Mutating a nanobody against a peptidase C39 domain

The nanobody covered a largely helical surface on a peptidase C39 domain-containing protein from Enterobacterales. One part of that surface was rich in leucine, isoleucine, methionine and tyrosine, while the adjoining part was lined with glutamates, lysines and a histidine.

Target sequence: MKMTYKHIQQPCQHEGCGIAVMARLLQKTYEETLHIAMEKGFCDKYKRVNLAQMKRFLLYIGLENVSFIKHDGASEPKNNGIFHGRWDNVTSGARHWIACYEGLYFDPLLPHPVPHLPEGFHVTQIFNHP

Starting nanobody sequence: DVQLVESGGGLVQPGGSLRLSCAYSGSISSIHSMDWYRQAPGKERELVAGIRYVPLLGADSTNYADSVKGRFTISRDSAKNTVYLQMNSLKPEDTAVYYCNAEKVTEDGIYRYWGQGTQVTVSS

Structure prediction before any mutation:
């Protein structure tokens, strides 16, 4: 499996984290990936990506036996994969997607990968990839 | 600005085989996927098979319409800029004009290019 350390930042703080994670997996720009996601049905009209939509995307790119593993939010997972989770402050609303590869977290809210998950973020679902 | 040329169609008996080729040229660096479509008389054009490179896998990923799974195989030779459709166990209902399609994904949108088609006729 040939993953890179290339990081994709979402274009604004309120939308696009799932698109940015997809873009990293495709090795395309955010905008190129947005066009795919909109046309193929991998996001809603607000550029948000739920678990079912992400699963359809992962199947579309040829991964088999796609399943998300529940995580209790108590520990910081380190496996290569993509993580879905929530913030301590539930009034913030939207769920968030973060990628992990070789010990770094590719958080679309940040301009670069970091060695730790954001404070207050709890992983609830995990898709592992090699 | 992408040119596509299909070849390999013809007349074949039920149970027979054909191999279609689609040579692509021009502005090809942004091509995301290559697909085969077909259109039978009086019917809408339908997707048959698709192929795309997936960086996560380091390999091409393929997909097929249910009606052709197990009988047709799409493949690509990137050195020759050619996509193939190997069609085995052909049935009369596979009779159609087969079209090659390239899908480019750019910052401005998704653009599609079509070849002129090649006729496949399955008849006893």
């Amino acid at each position: 499996m040939k993953m890179t350390y290339k990081h994709i930042q979402q274009p604004c703080q309120h939308e696009g984290c799932g698109i940015a994670v997809m873009a990293r997996l495709l090795q395309k720009t955010y905008e190129e990936t947005l066009h795919i996601a909109m046309e193929k049905g991998f996001c809603d009209k607000y550029k948000r990506v739920n678990l079912a939509q992400m699963k359809r995307f992962l199947l579309y790119i040829g991964l088999e036996n796609v399943s998300f593993i529940k995580h209790d939010g108590a520990s910081e997972p380190k496996n290569n994969g993509i993580f879905h989770g929530r913030w301590d402050n539930v009034t913030s609303g939207a769920r968030h997607w973060i990628a992990c590869y070789e010990g770094l977290y590719f958080d679309p809210l940040l301009p670069h990968p970091v060695p730790h998950l954001p404070e207050g973020f709890h992983v609830t679902q995990i898709f592992n990839h090699p | 600005d992408v040119q596509l040329v299909e070849s390999g169609g013809g007349l074949v008996q039920p149970g027979g085989s054909l191999r279609l080729s689609c040579a692509y040229s021009g502005s090809i660096s942004s091509i995301h996927s290559m697909d085969w479509y077909r259109q039978a008389p009086g019917k809408e054009r339908e997707l048959v098979a698709g192929i795309r490179y997936v960086p996560l896998l380091g390999a091409d990923s393929t997909n097929y319409a249910d009606s052709v799974k197990g009988r047709f195989t799409i493949s690509r030779d990137s050195a020759k800029n050619t996509v193939y459709l190997q069609m085995n166990s052909l049935k009369p209902e596979d009779t159609a004009v087969y079209y090659c399609n390239a899908e480019k994904v750019t910052e401005d949108g998704i653009y599609r290019y079509w070849g002129q088609g090649t006729q496949v006729t399955v008849s006893s």

Residues are numbered sequentially along each chain, not by an antibody scheme. The structures and binding effects described here, however plausible, were all computed and never measured.

At the start, the nanobody's CDR2 loop lay over the hydrophobic part, around target L25, Y60, I61 and L63. CDR3 ran along the target helix carrying E32, H35, I36, E39 and K40, and the nanobody's H32, in CDR1, touched target K28, I36 and Y60. Each step mutated the working design, meaning the best one so far, and was compared with it.

The first step, R112K in CDR3, was flagged as probably neutral for predicted affinity. The arginine had formed a salt bridge with target E39 while sitting near the like charge of target K40. Lysine kept the bridge and no longer crowded K40, suggesting that either cation could serve E39. The working design kept R112.

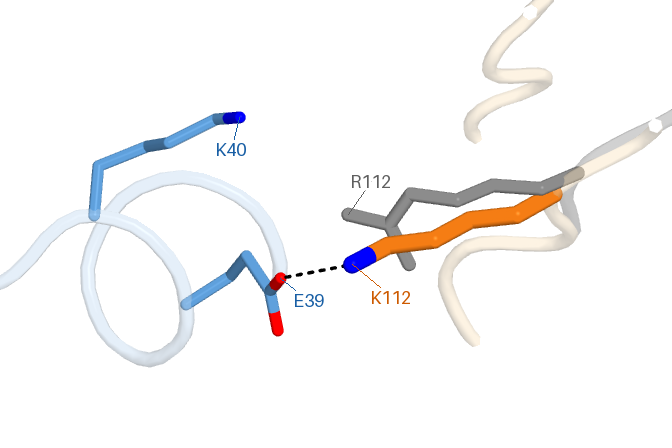
R112K beside target E39 and K40, with the old side chain gray, the new one orange and the target's residues blue. Only one of the repeated predictions is pictured each time, with dashes for its possible hydrogen bonds; only those that persist from model to model count as bonds in the text.

When V105K was introduced in CDR3, the prediction was much looser binding. The valine had packed against target E32 and I36, and with lysine the complex could not be placed reliably. A positive charge near E32 might look attractive, but a long, charged chain probably made a poor substitute for a compact one against I36. The valine stayed.

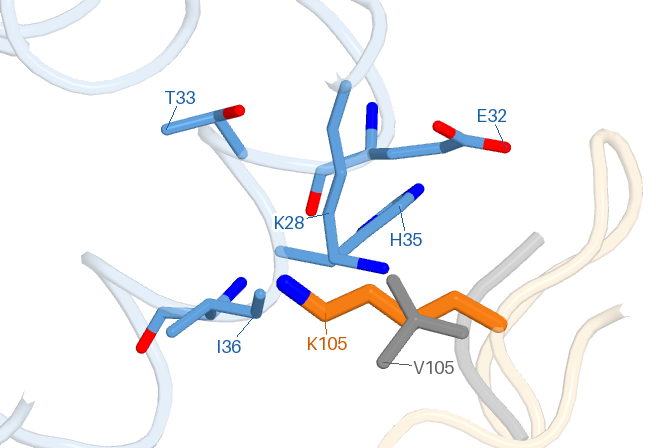
V105K laid onto the earlier design's pose, near target K28, E32, H35 and I36.

With L56F applied in CDR2, predicted binding was enhanced. Phenylalanine touched the same target residues as leucine had: M1, M3, L25, L63 and H129. Its larger, flat ring plausibly filled this mostly hydrophobic patch more fully. Nearby, the nanobody's framework residue S61 gained a hydrogen bond to the backbone of target Y60 and packed against target I61. L56F entered the working design.

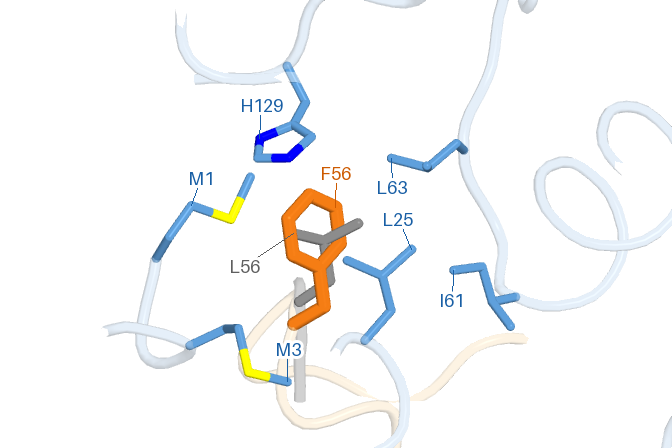
L56F among target M1, M3, L25, I61, L63 and H129.

V105N, the next step, raised a flag for a large loss of predicted affinity. Where valine had rested on target E32 and I36, asparagine left the binding arrangement uncertain. Asparagine is close to valine in size, so length alone could not account for both substitutions here. The likelier common cause was a polar group where I36 favored hydrocarbon. V105 was retained.

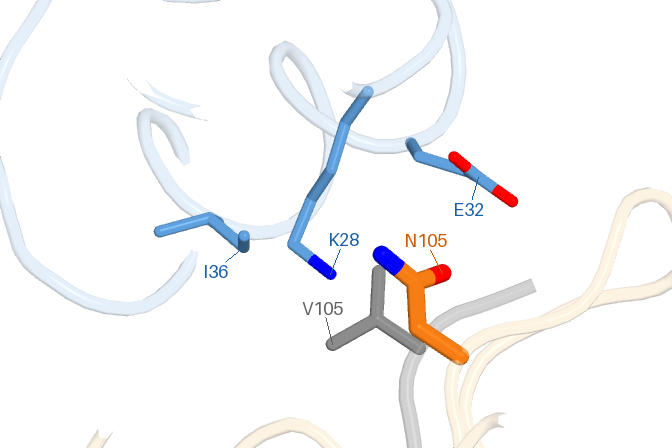
V105N laid onto the earlier design's pose, near target K28, E32 and I36.

Introducing R52F in CDR2 together with T106R in CDR3 gave tighter modelled binding. R52 had packed on target Y60 and hydrogen-bonded to it. Phenylalanine gave up that bond but packed on both Y60 and I61, a natural setting for an aromatic ring. Position 106 only grazed target E32 and H35, before and after. The contacts pointed toward position 52, although this step could not separate the two. Both mutations were carried forward.

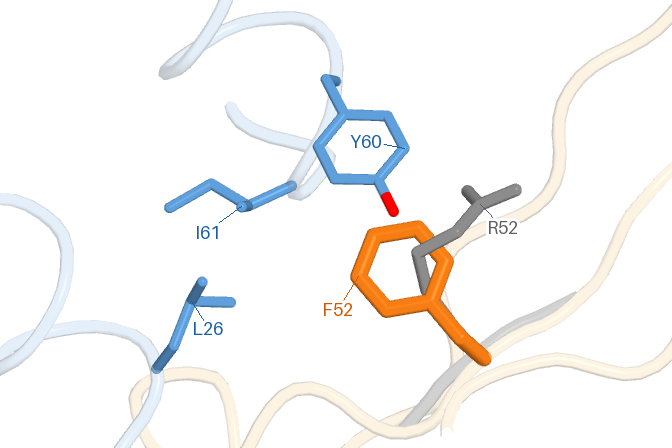
R52F next to target L26, Y60 and I61.

With F52I, P55G and R106T applied, binding was predicted to be sharply reduced. Isoleucine at 52 touched target K28 and Y60 but no longer I61. Glycine at 55 traded proline's packing on target L26 and Q27 for backbone hydrogen bonds to them, and threonine at 106 made no lasting contact. The nanobody's F56 and S61 gained hydrogen bonds to the target backbone, while its L57 and E107 lost packing on target G62 and E31, respectively. Lost packing and a more flexible CDR2 may have outweighed the new bonds. None of the three was kept.

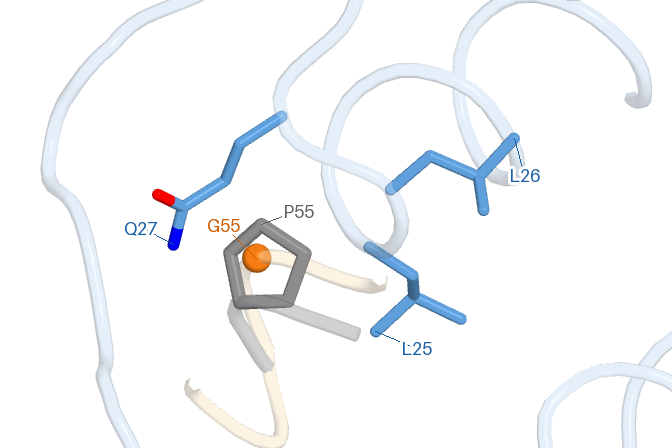
P55G alongside target L25, L26 and Q27.

The combination of P55A in CDR2 with K104T and R112Y in CDR3 was flagged for a possible gain in predicted affinity. Alanine kept proline's contact with target Q27 but not L26, and the neighboring F56 gained a backbone-to-backbone hydrogen bond with target L25. Position 104 had no stable contact in either form. Tyrosine at 112 replaced the salt bridge to target E39 with a hydrogen bond, removing a positive charge from beside target K40.

Elsewhere, the nanobody's V105 reached target K28, and its L57 left target G62. Its S61 stopped packing on target I61 and moved its hydrogen bond from the backbone of Y60 to that of I61. A resettled CDR2 and an uncharged partner for E39 could each have helped. All three mutations joined the working design.

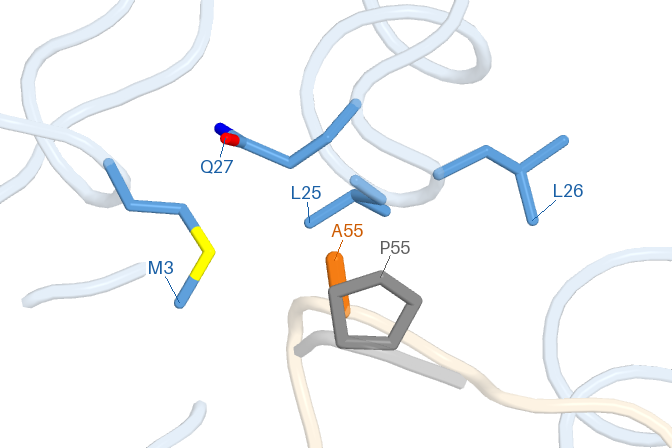
P55A near target M3, L25, L26 and Q27.

When F56Y, E103I and R106G were introduced, the expected result was far weaker binding, with no dependable model of the complex. F56 had packed on target L25, L63 and H129, where tyrosine would add a hydroxyl to largely nonpolar surroundings. E103, in CDR3, had formed a salt bridge with target K40, which isoleucine cannot do. R106 had hardly met the target, but glycine could have loosened the loop. Any of these might have mattered, and the set was dropped.

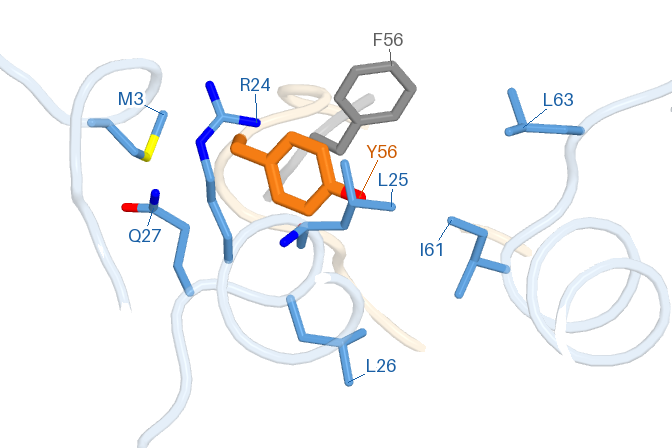
F56Y laid onto the earlier design's pose, near target M3, L25, I61 and L63.

With Y112S applied alone, modelled binding was reduced. Tyrosine had hydrogen-bonded to target E39, whereas serine held no steady contact, and a new contact between the nanobody's L57 and target M1 did not make up the difference. Serine also carries a hydroxyl, but presumably on too short a side chain. Arginine, lysine and tyrosine had all been long enough to reach E39. Y112 remained.

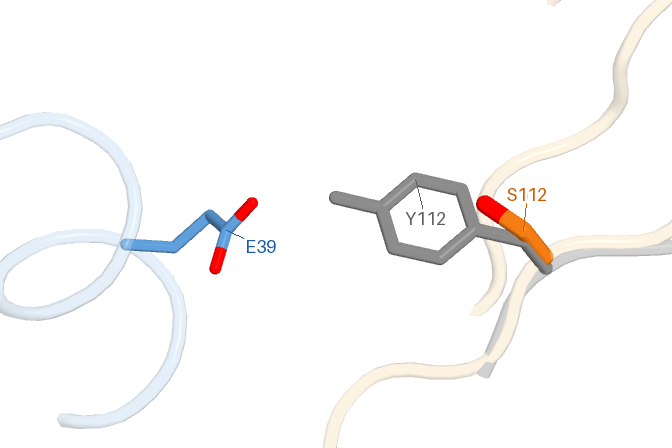
Y112S and target E39.

The flag on L57H, E107L and D108Y was a large predicted loss of affinity, and the nanobody's placement became doubtful. L57 had only brushed target I61 and L63, as D108 had target H35. E107 was more engaged: although close to the like charge of target E32, it packed on and hydrogen-bonded to target T29, and its backbone bonded to H35. Leucine could not keep a side-chain hydrogen bond, which offered one explanation, though the two new rings could also have interfered. The working design was unchanged.

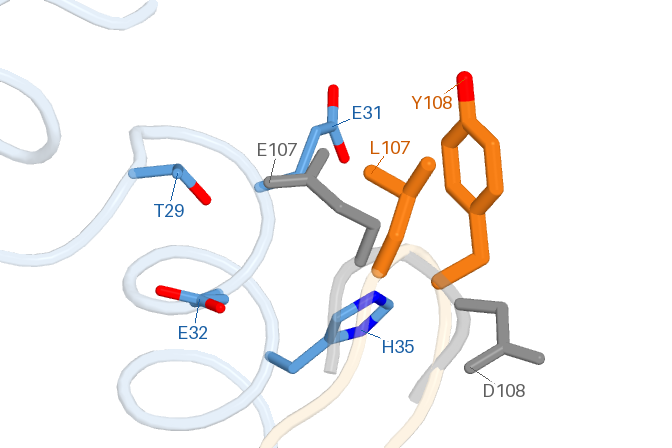
E107L and D108Y laid onto the earlier design's pose, near target T29, E31, E32 and H35.

Introducing G109E and I110V in CDR3 led to much looser predicted binding and no trustworthy pose. G109 had made a backbone hydrogen bond to target H35, and I110 had packed on target H35, I36 and E39. Glutamate added bulk and negative charge beside an already acidic helix, while valine shortened the hydrophobic side chain lying against it. Either could have disturbed the fit, and neither was adopted.

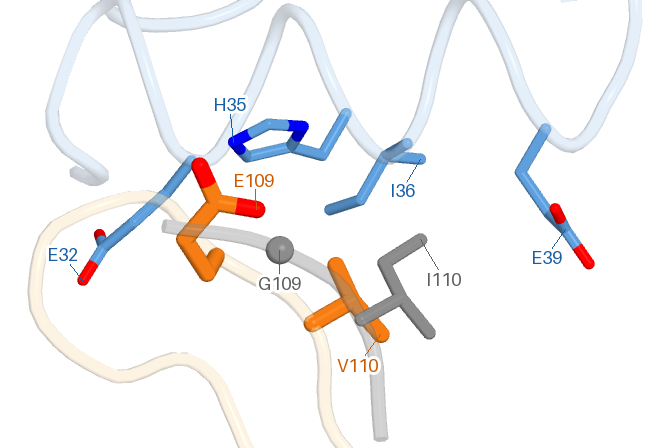
I110V and G109E laid onto the earlier design's pose, near target E32, H35, I36 and E39.

With V54Y, D108N and Y112N applied, binding was presumably much reduced, as the prediction no longer settled on a clear complex. V54, in CDR2, had packed on target I61, where a tyrosine may have been too bulky. D108 had been marginal to target H35, and asparagine at 112 was probably too short to preserve tyrosine's bond to target E39. The effects could not be separated, and all three were discarded.

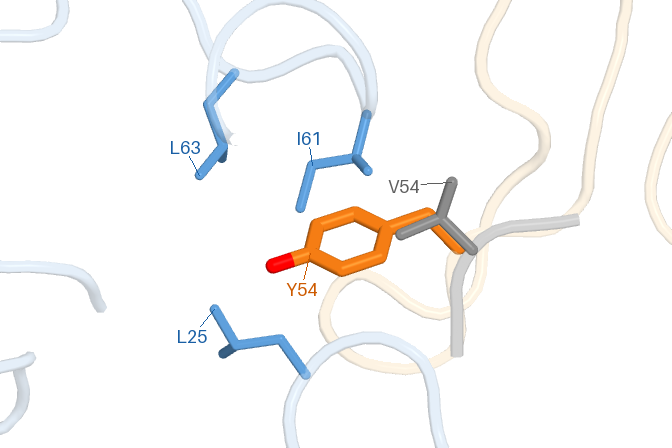
V54Y near target L25, I61 and L63.

R106T with D108S was flagged as leaving predicted affinity about the same. Before and after, position 106 just skimmed target E32 and H35, and position 108 just skimmed H35. These side chains seemed to contribute little directly, although the removal of opposite charges could have masked small effects. The working design kept R106 and D108.

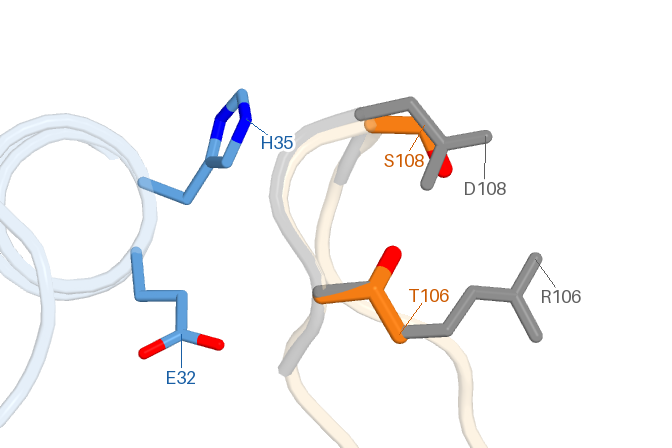
R106T and D108S beside target E32 and H35.

When F52V was introduced with R106T, the model predicted far looser binding. Valine still touched target Y60 but lost I61, while position 106 stayed at the fringe. The nanobody's S61 gained packing on target I61 and backbone partners at Y60 and G62, without rescuing the result. Since R106T had been tolerated in the previous step, F52V was the likelier cause. Like isoleucine earlier, valine did not span Y60 and I61 as the ring had. Both mutations were set aside.

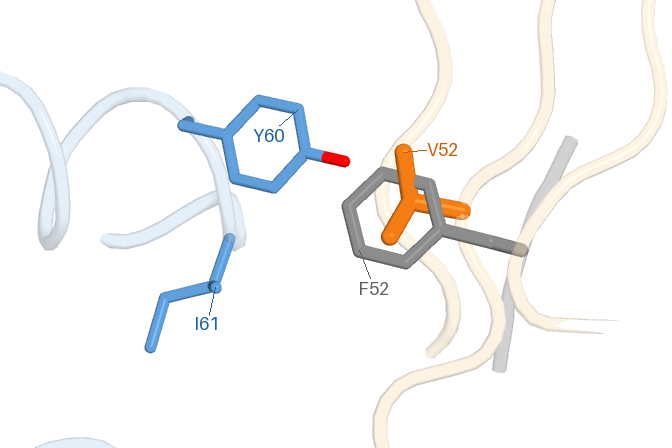
F52V against target Y60 and I61.

With R106F and Y112F applied, predicted binding was greatly reduced. Phenylalanine at 106 barely met target E32 and H35, much like arginine. At 112, removing the hydroxyl ended the hydrogen bond to target E39, suggesting that the ring alone was not enough. The nanobody's L57 gained packing on target M1 and G62. The contacts did not explain why the loss was so large, and R106F may have shared in it. Neither was kept.

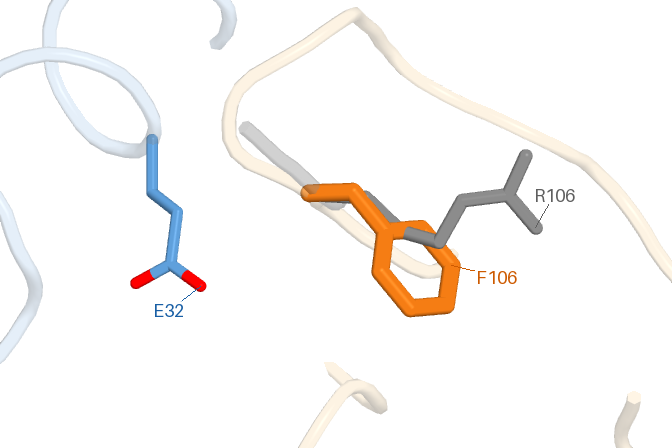
R106F near target E32.

E103T drew a flag for a large drop in predicted affinity, with the binding mode left uncertain. The glutamate had formed a salt bridge with target K40 despite lying near target E39. Threonine removed that repulsion but lacked the charge and reach for the bridge. Made alone, this mutation suggested that the K40 pairing mattered more, consistent with the earlier variant containing E103I. E103 stayed.

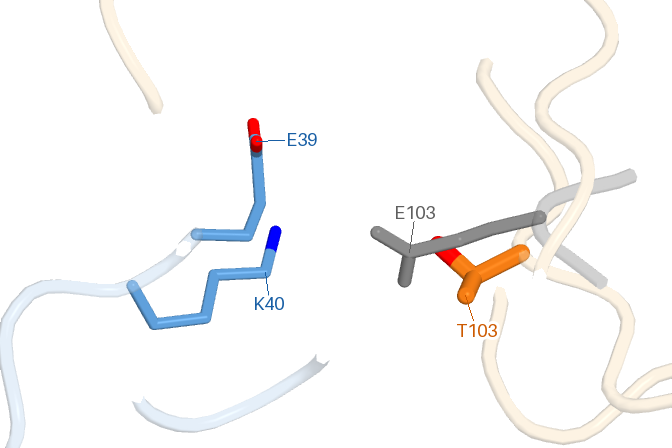
E103T beside target E39 and K40.

The best design overall was therefore the one reached in the seventh step, carrying R52F, P55A, L56F, K104T, T106R and R112Y. Its interface was modelled with confidence, and it was predicted to bind far better than the starting nanobody.

Final nanobody sequence: DVQLVESGGGLVQPGGSLRLSCAYSGSISSIHSMDWYRQAPGKERELVAGIFYVAFLGADSTNYADSVKGRFTISRDSAKNTVYLQMNSLKPEDTAVYYCNAETVREDGIYYYWGQGTQVTVSS

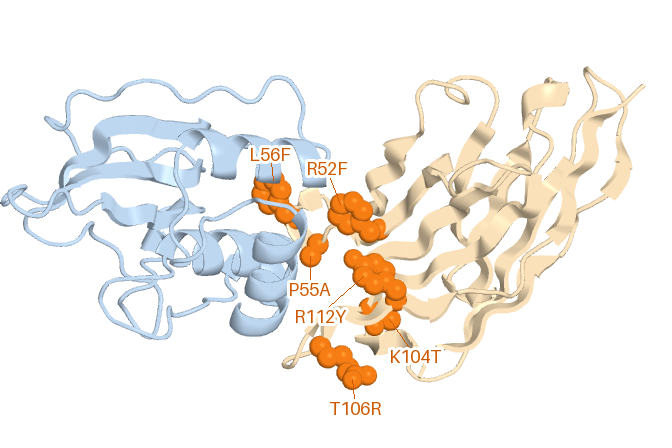
The whole final complex, with the target pale blue, the nanobody pale orange and the side chains that differ from the start as orange spheres.

On the hydrophobic part of this target, the predictions favored phenylalanine at nanobody position 56, against target L25, L63 and H129, and at 52, across target Y60 and I61. The small V54 and A55 accompanied them, though neither was tested alone. Along the charged helix, they favored a compact nonpolar residue at 105 against target I36, glutamate at 103 for target K40, and a long hydrogen-bond donor such as tyrosine at 112 for target E39. E107, G109 and I110 looked worth preserving for their contacts with target T29, H35 and I36, on evidence from combined mutations only. Nanobody H32 kept its contacts but was never varied, and positions 106 and 108 tolerated small polar residues.

The predictions argued against polar or charged side chains at 105, branched aliphatic ones at 52, losing the acid at 103, and anything at 112 that could not reach and bond to target E39.